A minibinder for a MerR HTH family regulatory protein from Parafilimonas

The target is a MerR HTH family regulatory protein from Parafilimonas, and the binder is a minibinder of 80 residues.

Target sequence: MENKNLVPAMVCCEHYKIELSFIHSLEQYGFIKTVRVDADEFLEEDELQTLEKFIRMHYELDINMQGIEAINFLLERVQNMKNEIAHLRSRLNVYETKSFHDNL
Starting binder sequence: NDDDEDDEILVKAILDELKPFDDPSIIEAMMEELFEELDDPDLAKRLLDRYIENNPDADSSFIRRLRKAYERFLERIAAQ

In silico complex, binder last:
């Protein structure tokens, strides 16, 4: 919200040497967001790091959109596991702190 | 030591999630993204070492690519 630096999608295509159809595929799958102003299409600057990862997957590793979907799904599951472990650890720390105080 | 047990639980769960995949390119990309998501060199190395240990028949060039992915992760962290 604060920083509204927009980069034209065609500039991204020229810079990264990719097809606009690839950006549209990522958008259709919901992997990136684009902003439309009149007839022109833009990416927010904070989406560029994400785009670079997908470019490597597709152009360097020859992974299709279905494979990218599987990778994103795995990463979501791993993040959920990390969050659950952190929540469980936070609950244990409260219990350990209470036990220490009770023994005083 | 509680962090070590949490780390081991996480690594084992990730390894289980990786088991259904057999495409080397997909696994390489997953490992690269997992290294970044973990954002901990020791934990990432544990994941890599355990994966290699669990896949003794894996092609040596594939394993070399995974090790290179880990090295690139280390270089990226060191550059920050």
């Amino acid at each position: 919200m604060e920083n509204k630096n927009l980069v034209p999608a065609m500039v991204c295509c020229e810079h990264y040497k990719i097809e606009l159809s690839f950006i549209h595929s990522l958008e259709q799958y919901g992997f990136i967001k684009t902003v439309r102003v009149d007839a022109d299409e833009f990416l927010e600057e904070d989406e560029l790091q994400t785009l670079e990862k997908f470019i490597r997957m597709h152009y360097e590793l020859d992974i299709n959109m279905q494979g990218i979907e599987a990778i994103n799904f795995l990463l979501e599951r791993v993040q959920n596991m990390k969050n659950e472990i952190a929540h469980l650890r936070s609950r244990l720390n409260v219990y350990e702190t209470k036990s220490f105080h009770d023994n005083l | 030591n509680d962090d070590d047990e949490d780390d081991e639980i996480l690594v084992k769960a990730i390894l289980d999630e990786l088991k259904p995949f057999d495409d080397p390119s997909i696994i390489e990309a997953m490992m690269e993204e997992l290294f970044e998501e973990l954002d901990d060199p020791d934990l990432a190395k544990r994941l890599l070492d355990r994966y290699i240990e669990n896949n003794p028949d894996a092609d040596s060039s594939f394993i070399r690519r995974l090790r290179k992915a880990y090295e690139r992760f280390l270089e990226r962290i060191a550059a920050q």

The structures and the binding outcomes below are all computed from predicted interfaces; nothing here has been measured.

1. Q: In the binder's second helix, what does the mutation isoleucine 26 to serine do?
A: It ranks worse, so the running best is still the starting design. Ile26 rests against the target's Ile63, whereas Ser26 only grazes Ile63 and Ile71. A likely reason is that serine is too small and polar to replace that greasy contact.

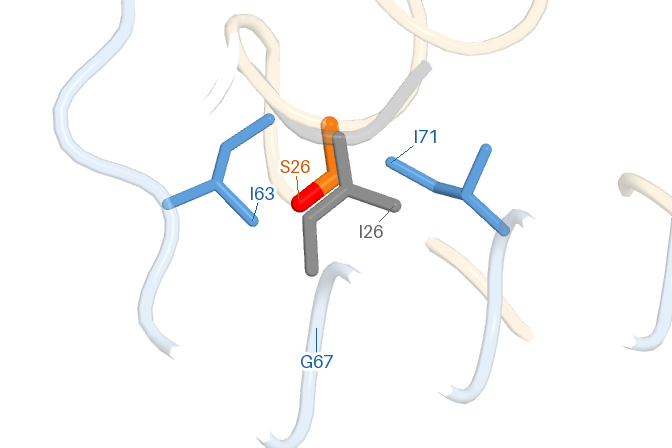
Close-up of isoleucine 26 to serine, with the old side chain in gray, the new one in orange and the target's Ile63, Gly67 and Ile71 in blue. Dashes in these pictures mark polar contacts in a single prediction; a bond that most other predictions lack is treated as absent in the text.

2. Q: How does the binder's first helix take three mutations at once: aspartate 3 to methionine, isoleucine 14 to methionine and leucine 18 to lysine?
A: Together they are far less likely to bind, by the model, and none is kept. Before, Asp3 forms a salt bridge with the target's Arg89, Ile14 sits against Val78, and Leu18 lightly touches Leu74. Afterwards the model finds no reliable placement for any of the three new side chains, so the contacts cannot say which mutation does the harm.

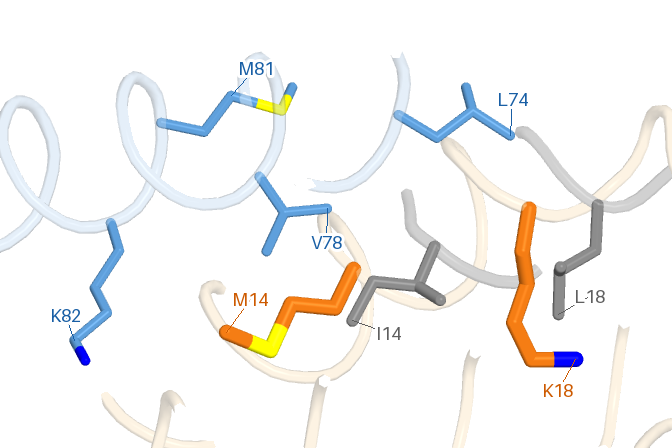
Close-up of isoleucine 14 to methionine and leucine 18 to lysine, with the target's Leu74, Val78, Met81 and Lys82.

3. Q: What if a large aromatic ring takes the place of an acid in helix 2, by the mutation glutamate 28 to tryptophan?
A: The change is computed to be unfavorable, and the running best stands. Glu28 pairs its negative charge with the target's Arg56; Trp28 gives up that salt bridge and lies against Leu61 instead. The binder's Glu37 also loses its salt bridge with Lys82. The lost charge pairing probably outweighs the new greasy contact.

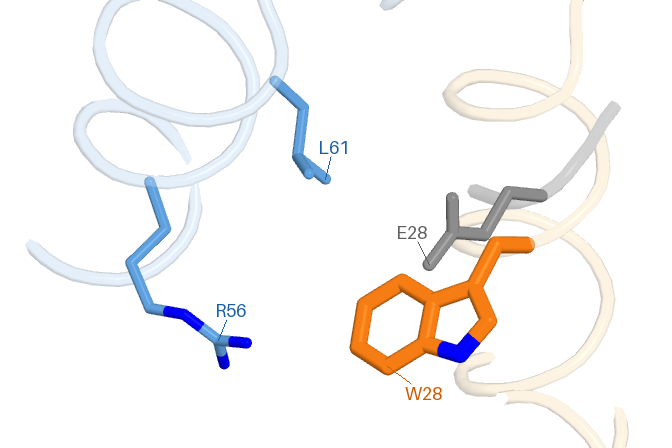
Close-up of glutamate 28 to tryptophan, with the target's Arg56 and Leu61.

4. Q: Can a positive charge stand in the middle of helix 2, by the mutation methionine 30 to arginine?
A: The model ranks it far worse, and methionine stays. Met30 nestles among the target's Ala70, Ile71 and Leu74, all nonpolar. Arg30 gets no dependable position in the model, perhaps because a charged side chain is poorly suited to such greasy surroundings.

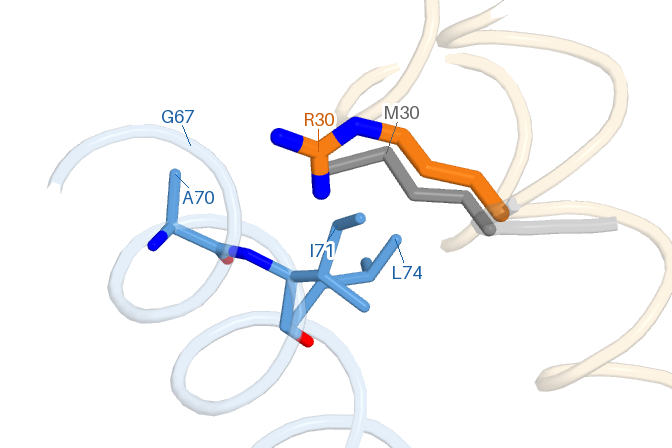
Close-up of methionine 30 to arginine, with the target's Gly67, Ala70, Ile71 and Leu74.

5. Q: What follows from reshaping three nonpolar positions together: isoleucine 14 to leucine in helix 1, and alanine 29 to methionine and leucine 34 to tyrosine in helix 2?
A: A much worse rank follows, and the running best is unchanged. Ile14 touches the target's Val78, Leu34 covers Leu74 and Val78, and the small Ala29 just brushes Met57, Leu61, Ile63 and Ile71. None of the replacements is placed with confidence. Two of them are bulkier than what they replace, which may be part of the trouble, but the trial cannot separate the three.

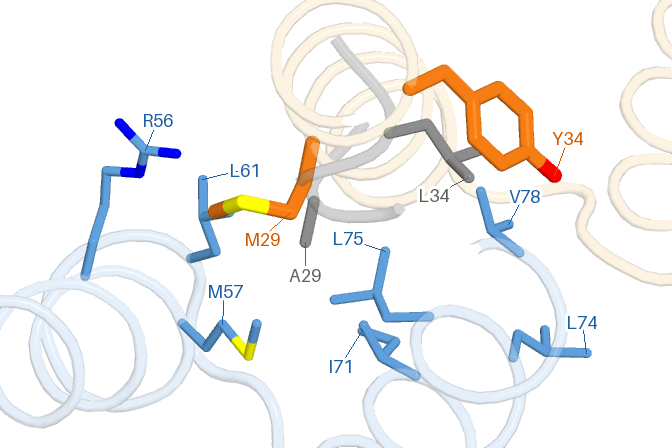
Close-up of alanine 29 to methionine and leucine 34 to tyrosine, with the target's Arg56, Met57, Leu61, Ile71, Leu74, Leu75 and Val78.

6. Q: Does the length of an acid matter in helix 1, when the charge is kept by the mutation glutamate 17 to aspartate?
A: Aspartate is less likely to bind, by the model, so Glu17 remains. Both acids form a salt bridge with the target's Arg77 and touch Leu74, but the shorter one no longer lies along Arg77. The binder's Leu10 also loses its contact with Lys82. The shorter reach may explain the drop.

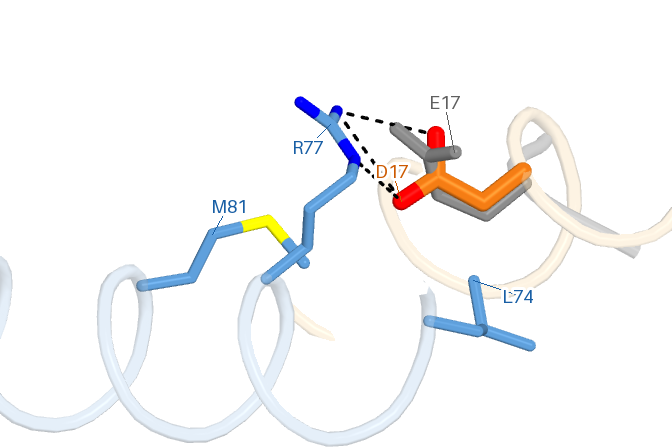
Close-up of glutamate 17 to aspartate, with the target's Leu74, Arg77 and Met81.

7. Q: What do three changes to the binder's acids bring: glutamate 17 to methionine, glutamate 32 to aspartate and glutamate 33 to arginine?
A: The trio ranks far worse and is dropped. Met17 loses the salt bridge with the target's Arg77, while Asp32 keeps the one with Arg56. Arg33 puts a positive charge beside the positive Lys53, where Glu33 had made a salt bridge. That repulsion is a plausible cause, though the three mutations are not tested apart.

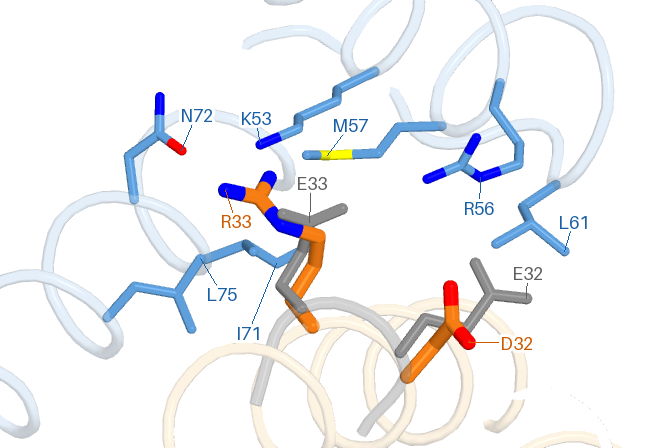
Close-up of glutamate 33 to arginine and glutamate 32 to aspartate, with the target's Lys53, Arg56, Met57, Leu61, Ile71, Asn72 and Leu75.

8. Q: At the start of helix 2, how does the mutation serine 25 to asparagine fare?
A: It ranks better and joins the running best. The listed contacts are the same before and after: either side chain hydrogen-bonds to the backbone of the target's Leu61 and rests against that residue. Asparagine is larger and still polar, but the contacts do not explain the gain.

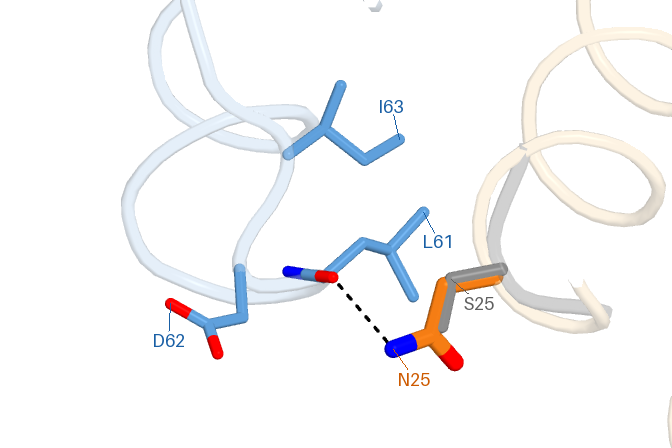
Close-up of serine 25 to asparagine, with the target's Leu61, Asp62 and Ile63.

9. Q: With Asn25 in place, what comes of aspartate 6 to glutamate in helix 1, together with alanine 29 to tyrosine and glutamate 37 to tyrosine in helix 2?
A: The combination is computed to be strongly unfavorable, and it is not carried forward. Glu6 keeps the salt bridge with the target's Arg89 but leaves Ile85. Tyr29 gains contact with Arg56, Met57 and Leu61, yet Asn25 loses its hydrogen bond to Leu61. Tyr37 touches Val78, Gln79 and Lys82 but cannot keep the salt bridge with Lys82. Crowding by Tyr29 is one possible cause among several.

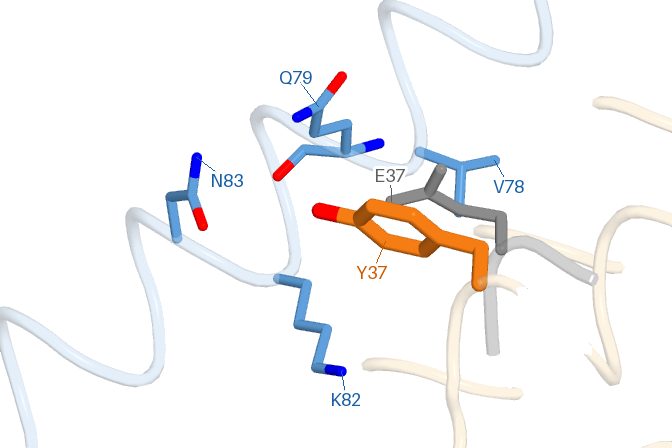
Close-up of glutamate 37 to tyrosine, with the target's Val78, Gln79, Lys82 and Asn83.

10. Q: Is the negative charge in helix 2 needed at position 33, or will the mutation glutamate 33 to glutamine do?
A: The two rank about level, and the running best keeps its glutamate. Gln33 stays against the target's Met57 and Leu75 but loses Lys53, salt bridge included. Being polar and nearly the same size, glutamine may make up for most of what the charge provides.

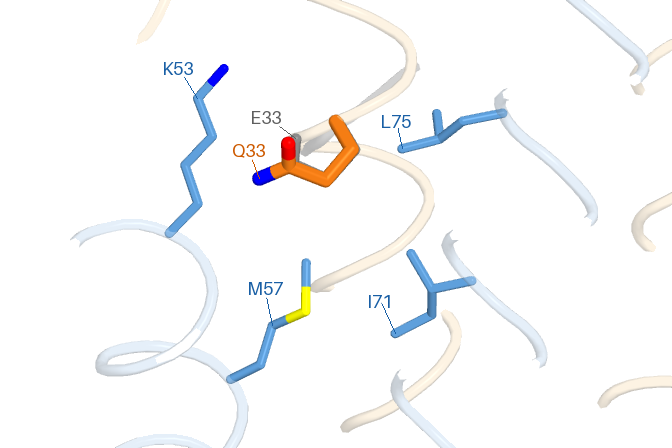
Close-up of glutamate 33 to glutamine, with the target's Lys53, Met57, Ile71 and Leu75.

11. Q: What does the mutation alanine 29 to tryptophan do on its own?
A: By the model, it is far less likely to bind, and Ala29 is retained. Alanine only skims the target's Met57, Leu61, Ile63 and Ile71. The tryptophan has no trustworthy position, which suggests there is little room for so large a side chain.

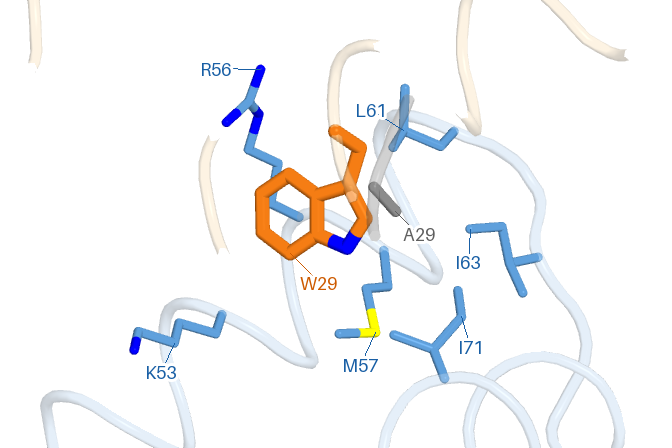
Close-up of alanine 29 to tryptophan, with the target's Lys53, Arg56, Met57, Leu61, Ile63 and Ile71.

12. Q: How do aspartate 2 to proline and glutamate 17 to leucine in helix 1 combine with isoleucine 26 to valine in helix 2?
A: The result is practically a tie, and the running best is left as it is. Pro2 and Leu17 each give up a salt bridge, with the target's Arg89 and Arg77 respectively, although Pro2 makes a backbone hydrogen bond to Arg89. Leu17 still touches Leu74 and Arg77, and Val26 still rests on Ile63. Gains and losses may cancel, but the trial cannot show how.

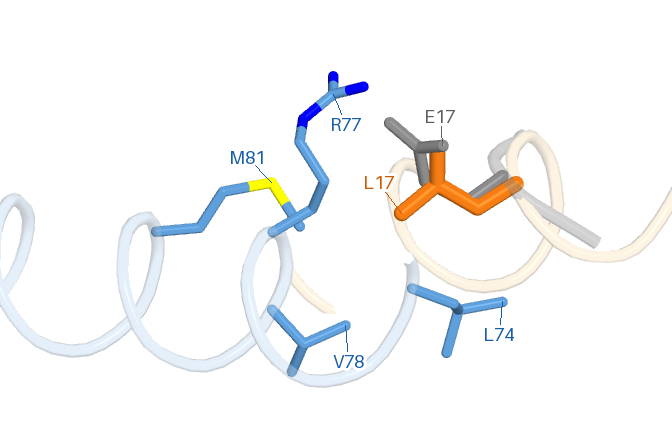
Close-up of glutamate 17 to leucine, with the target's Leu74, Arg77, Val78 and Met81.

13. Q: What happens when alanine 13 to glycine in helix 1, phenylalanine 21 to tyrosine in the loop and glutamate 37 to leucine in helix 2 come together?
A: The set ranks better, and all three mutations enter the running best. Leu37 trades a salt bridge with the target's Lys82 for contact with Leu75, Val78 and Lys82, keeping its backbone hydrogen bond to Lys82. Gly13 and Tyr21 touch the target more lightly than their predecessors. The greasy contact from Leu37 may drive the gain, but no trial isolates it.

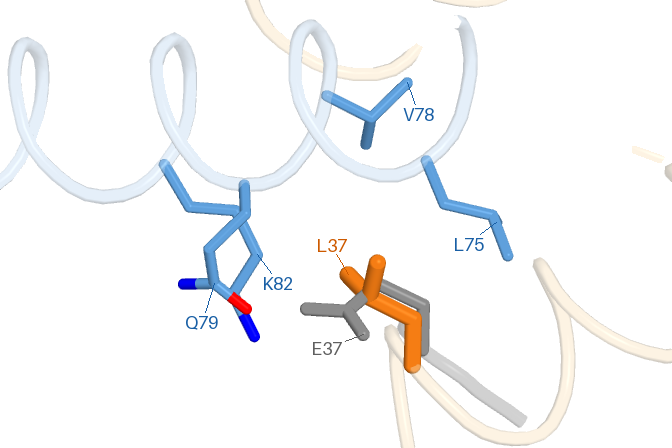
Close-up of glutamate 37 to leucine, with the target's Leu75, Val78, Gln79 and Lys82.

14. Q: Do three nonpolar replacements in helix 2 work as a group: alanine 29 to tryptophan, methionine 30 to isoleucine and glutamate 33 to methionine?
A: They rank far worse, and the running best holds. Trp29 now lies against the target's Lys53, Arg56, Met57 and Leu61, and Ile30 keeps Ile71 and Leu74. Met33 loses both the salt bridge with Lys53 and the contact with Met57. The bulk of Trp29 is a likely contributor, since that mutation also does badly alone.

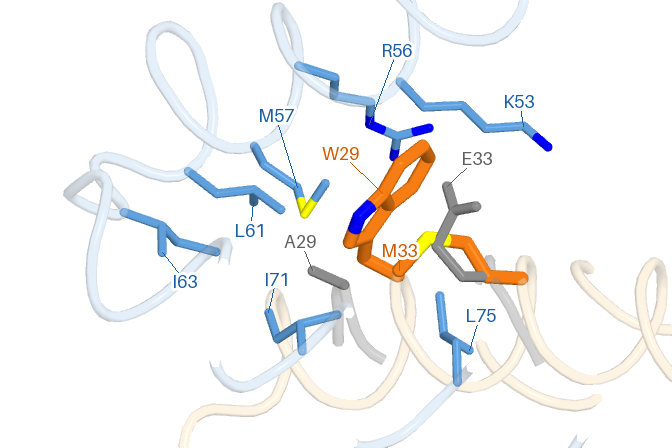
Close-up of alanine 29 to tryptophan and glutamate 33 to methionine, with the target's Lys53, Arg56, Met57, Leu61, Ile63, Ile71 and Leu75.

15. Q: What if position 33 is cut back, by the mutation glutamate 33 to alanine?
A: This is computed to be unfavorable, and Glu33 stays. Alanine keeps the target's Leu75 but loses Met57 and the salt bridge with Lys53. Its side chain is probably too short to cover what glutamate covers.

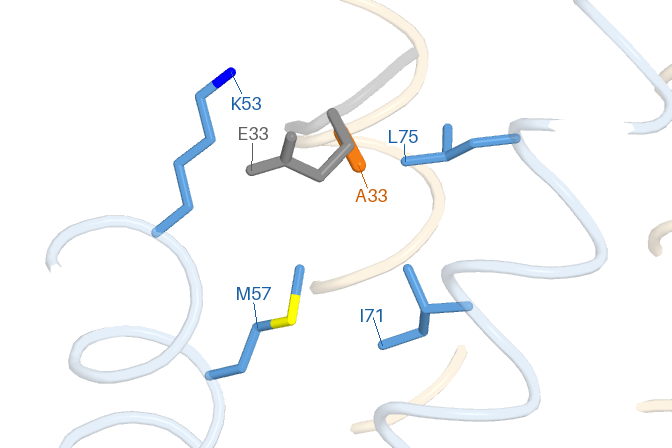
Close-up of glutamate 33 to alanine, with the target's Lys53, Met57, Ile71 and Leu75.

16. Q: And if the same position becomes greasy and branched, by the mutation glutamate 33 to isoleucine?
A: The rank falls a long way, and the mutation is discarded. Ile33 still touches the target's Met57 and Leu75, but the salt bridge with Lys53 is gone. Nearby, the binder's Leu34 loses Leu74, and Leu37 loses Leu75 and Lys82. A nonpolar side chain beside a lysine seems a poor match.

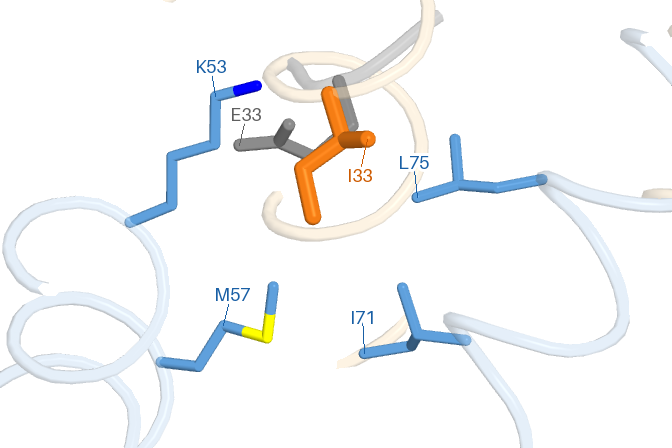
Close-up of glutamate 33 to isoleucine, with the target's Lys53, Met57, Ile71 and Leu75.

17. Q: What is the joint effect of leucine 18 to methionine in helix 1 with glutamate 28 to lysine and leucine 37 to isoleucine in helix 2?
A: Jointly they are less likely to bind, by the model, and the running best is unchanged. Met18 gains firmer contact with the target's Leu74. Lys28 loses the salt bridge with Arg56 and finds no steady partner, and Ile37 keeps Leu75 but not Val78. Like charges at Lys28 and Arg56 may hurt, though the share of each mutation is unknown.

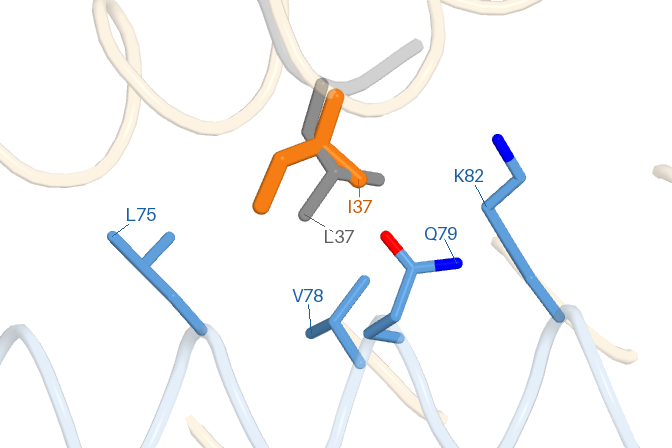
Close-up of leucine 37 to isoleucine, with the target's Leu75, Val78, Gln79 and Lys82.

The overall best is therefore the design from trial 13, which carries glycine 13, tyrosine 21, asparagine 25 and leucine 37. It ranks far better than the starting design, by the model.

Final binder sequence: NDDDEDDEILVKGILDELKPYDDPNIIEAMMEELFELLDDPDLAKRLLDRYIENNPDADSSFIRRLRKAYERFLERIAAQ

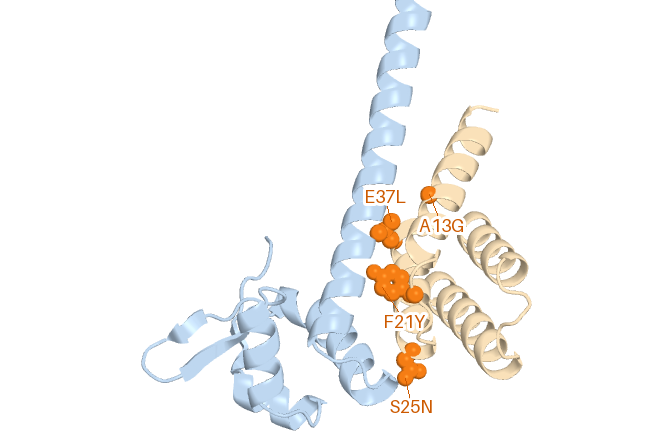
The whole final complex, with the target in pale blue, the binder in pale orange and the side chains that differ from the start as orange spheres.

Q: What does this target want from a binder?
A: The predictions favor two binder helices that set nonpolar side chains against the target's greasy patches and acids against its arginines and lysines. Position 30 should stay nonpolar, since arginine does very badly there. Position 26 also favors a greasy side chain: serine ranks worse, while valine is tolerated within a group. Position 29 should stay small, as every larger residue tried there ranks far worse, tryptophan even alone. Position 33 needs a polar side chain of glutamate's size; glutamine matches it, alanine is worse and isoleucine much worse. Glutamate suits position 28 beside Arg56, and at position 17 it beats aspartate, though leucine is tolerated there in a group. Asparagine is favored at position 25, for reasons the contacts do not show. Leucine at position 37 looks promising, but it is only tested alongside other mutations. What to avoid, by these predictions, is bulk at position 29, positive charge in the greasy center or facing the target's own positive residues, and nonpolar replacements next to Lys53.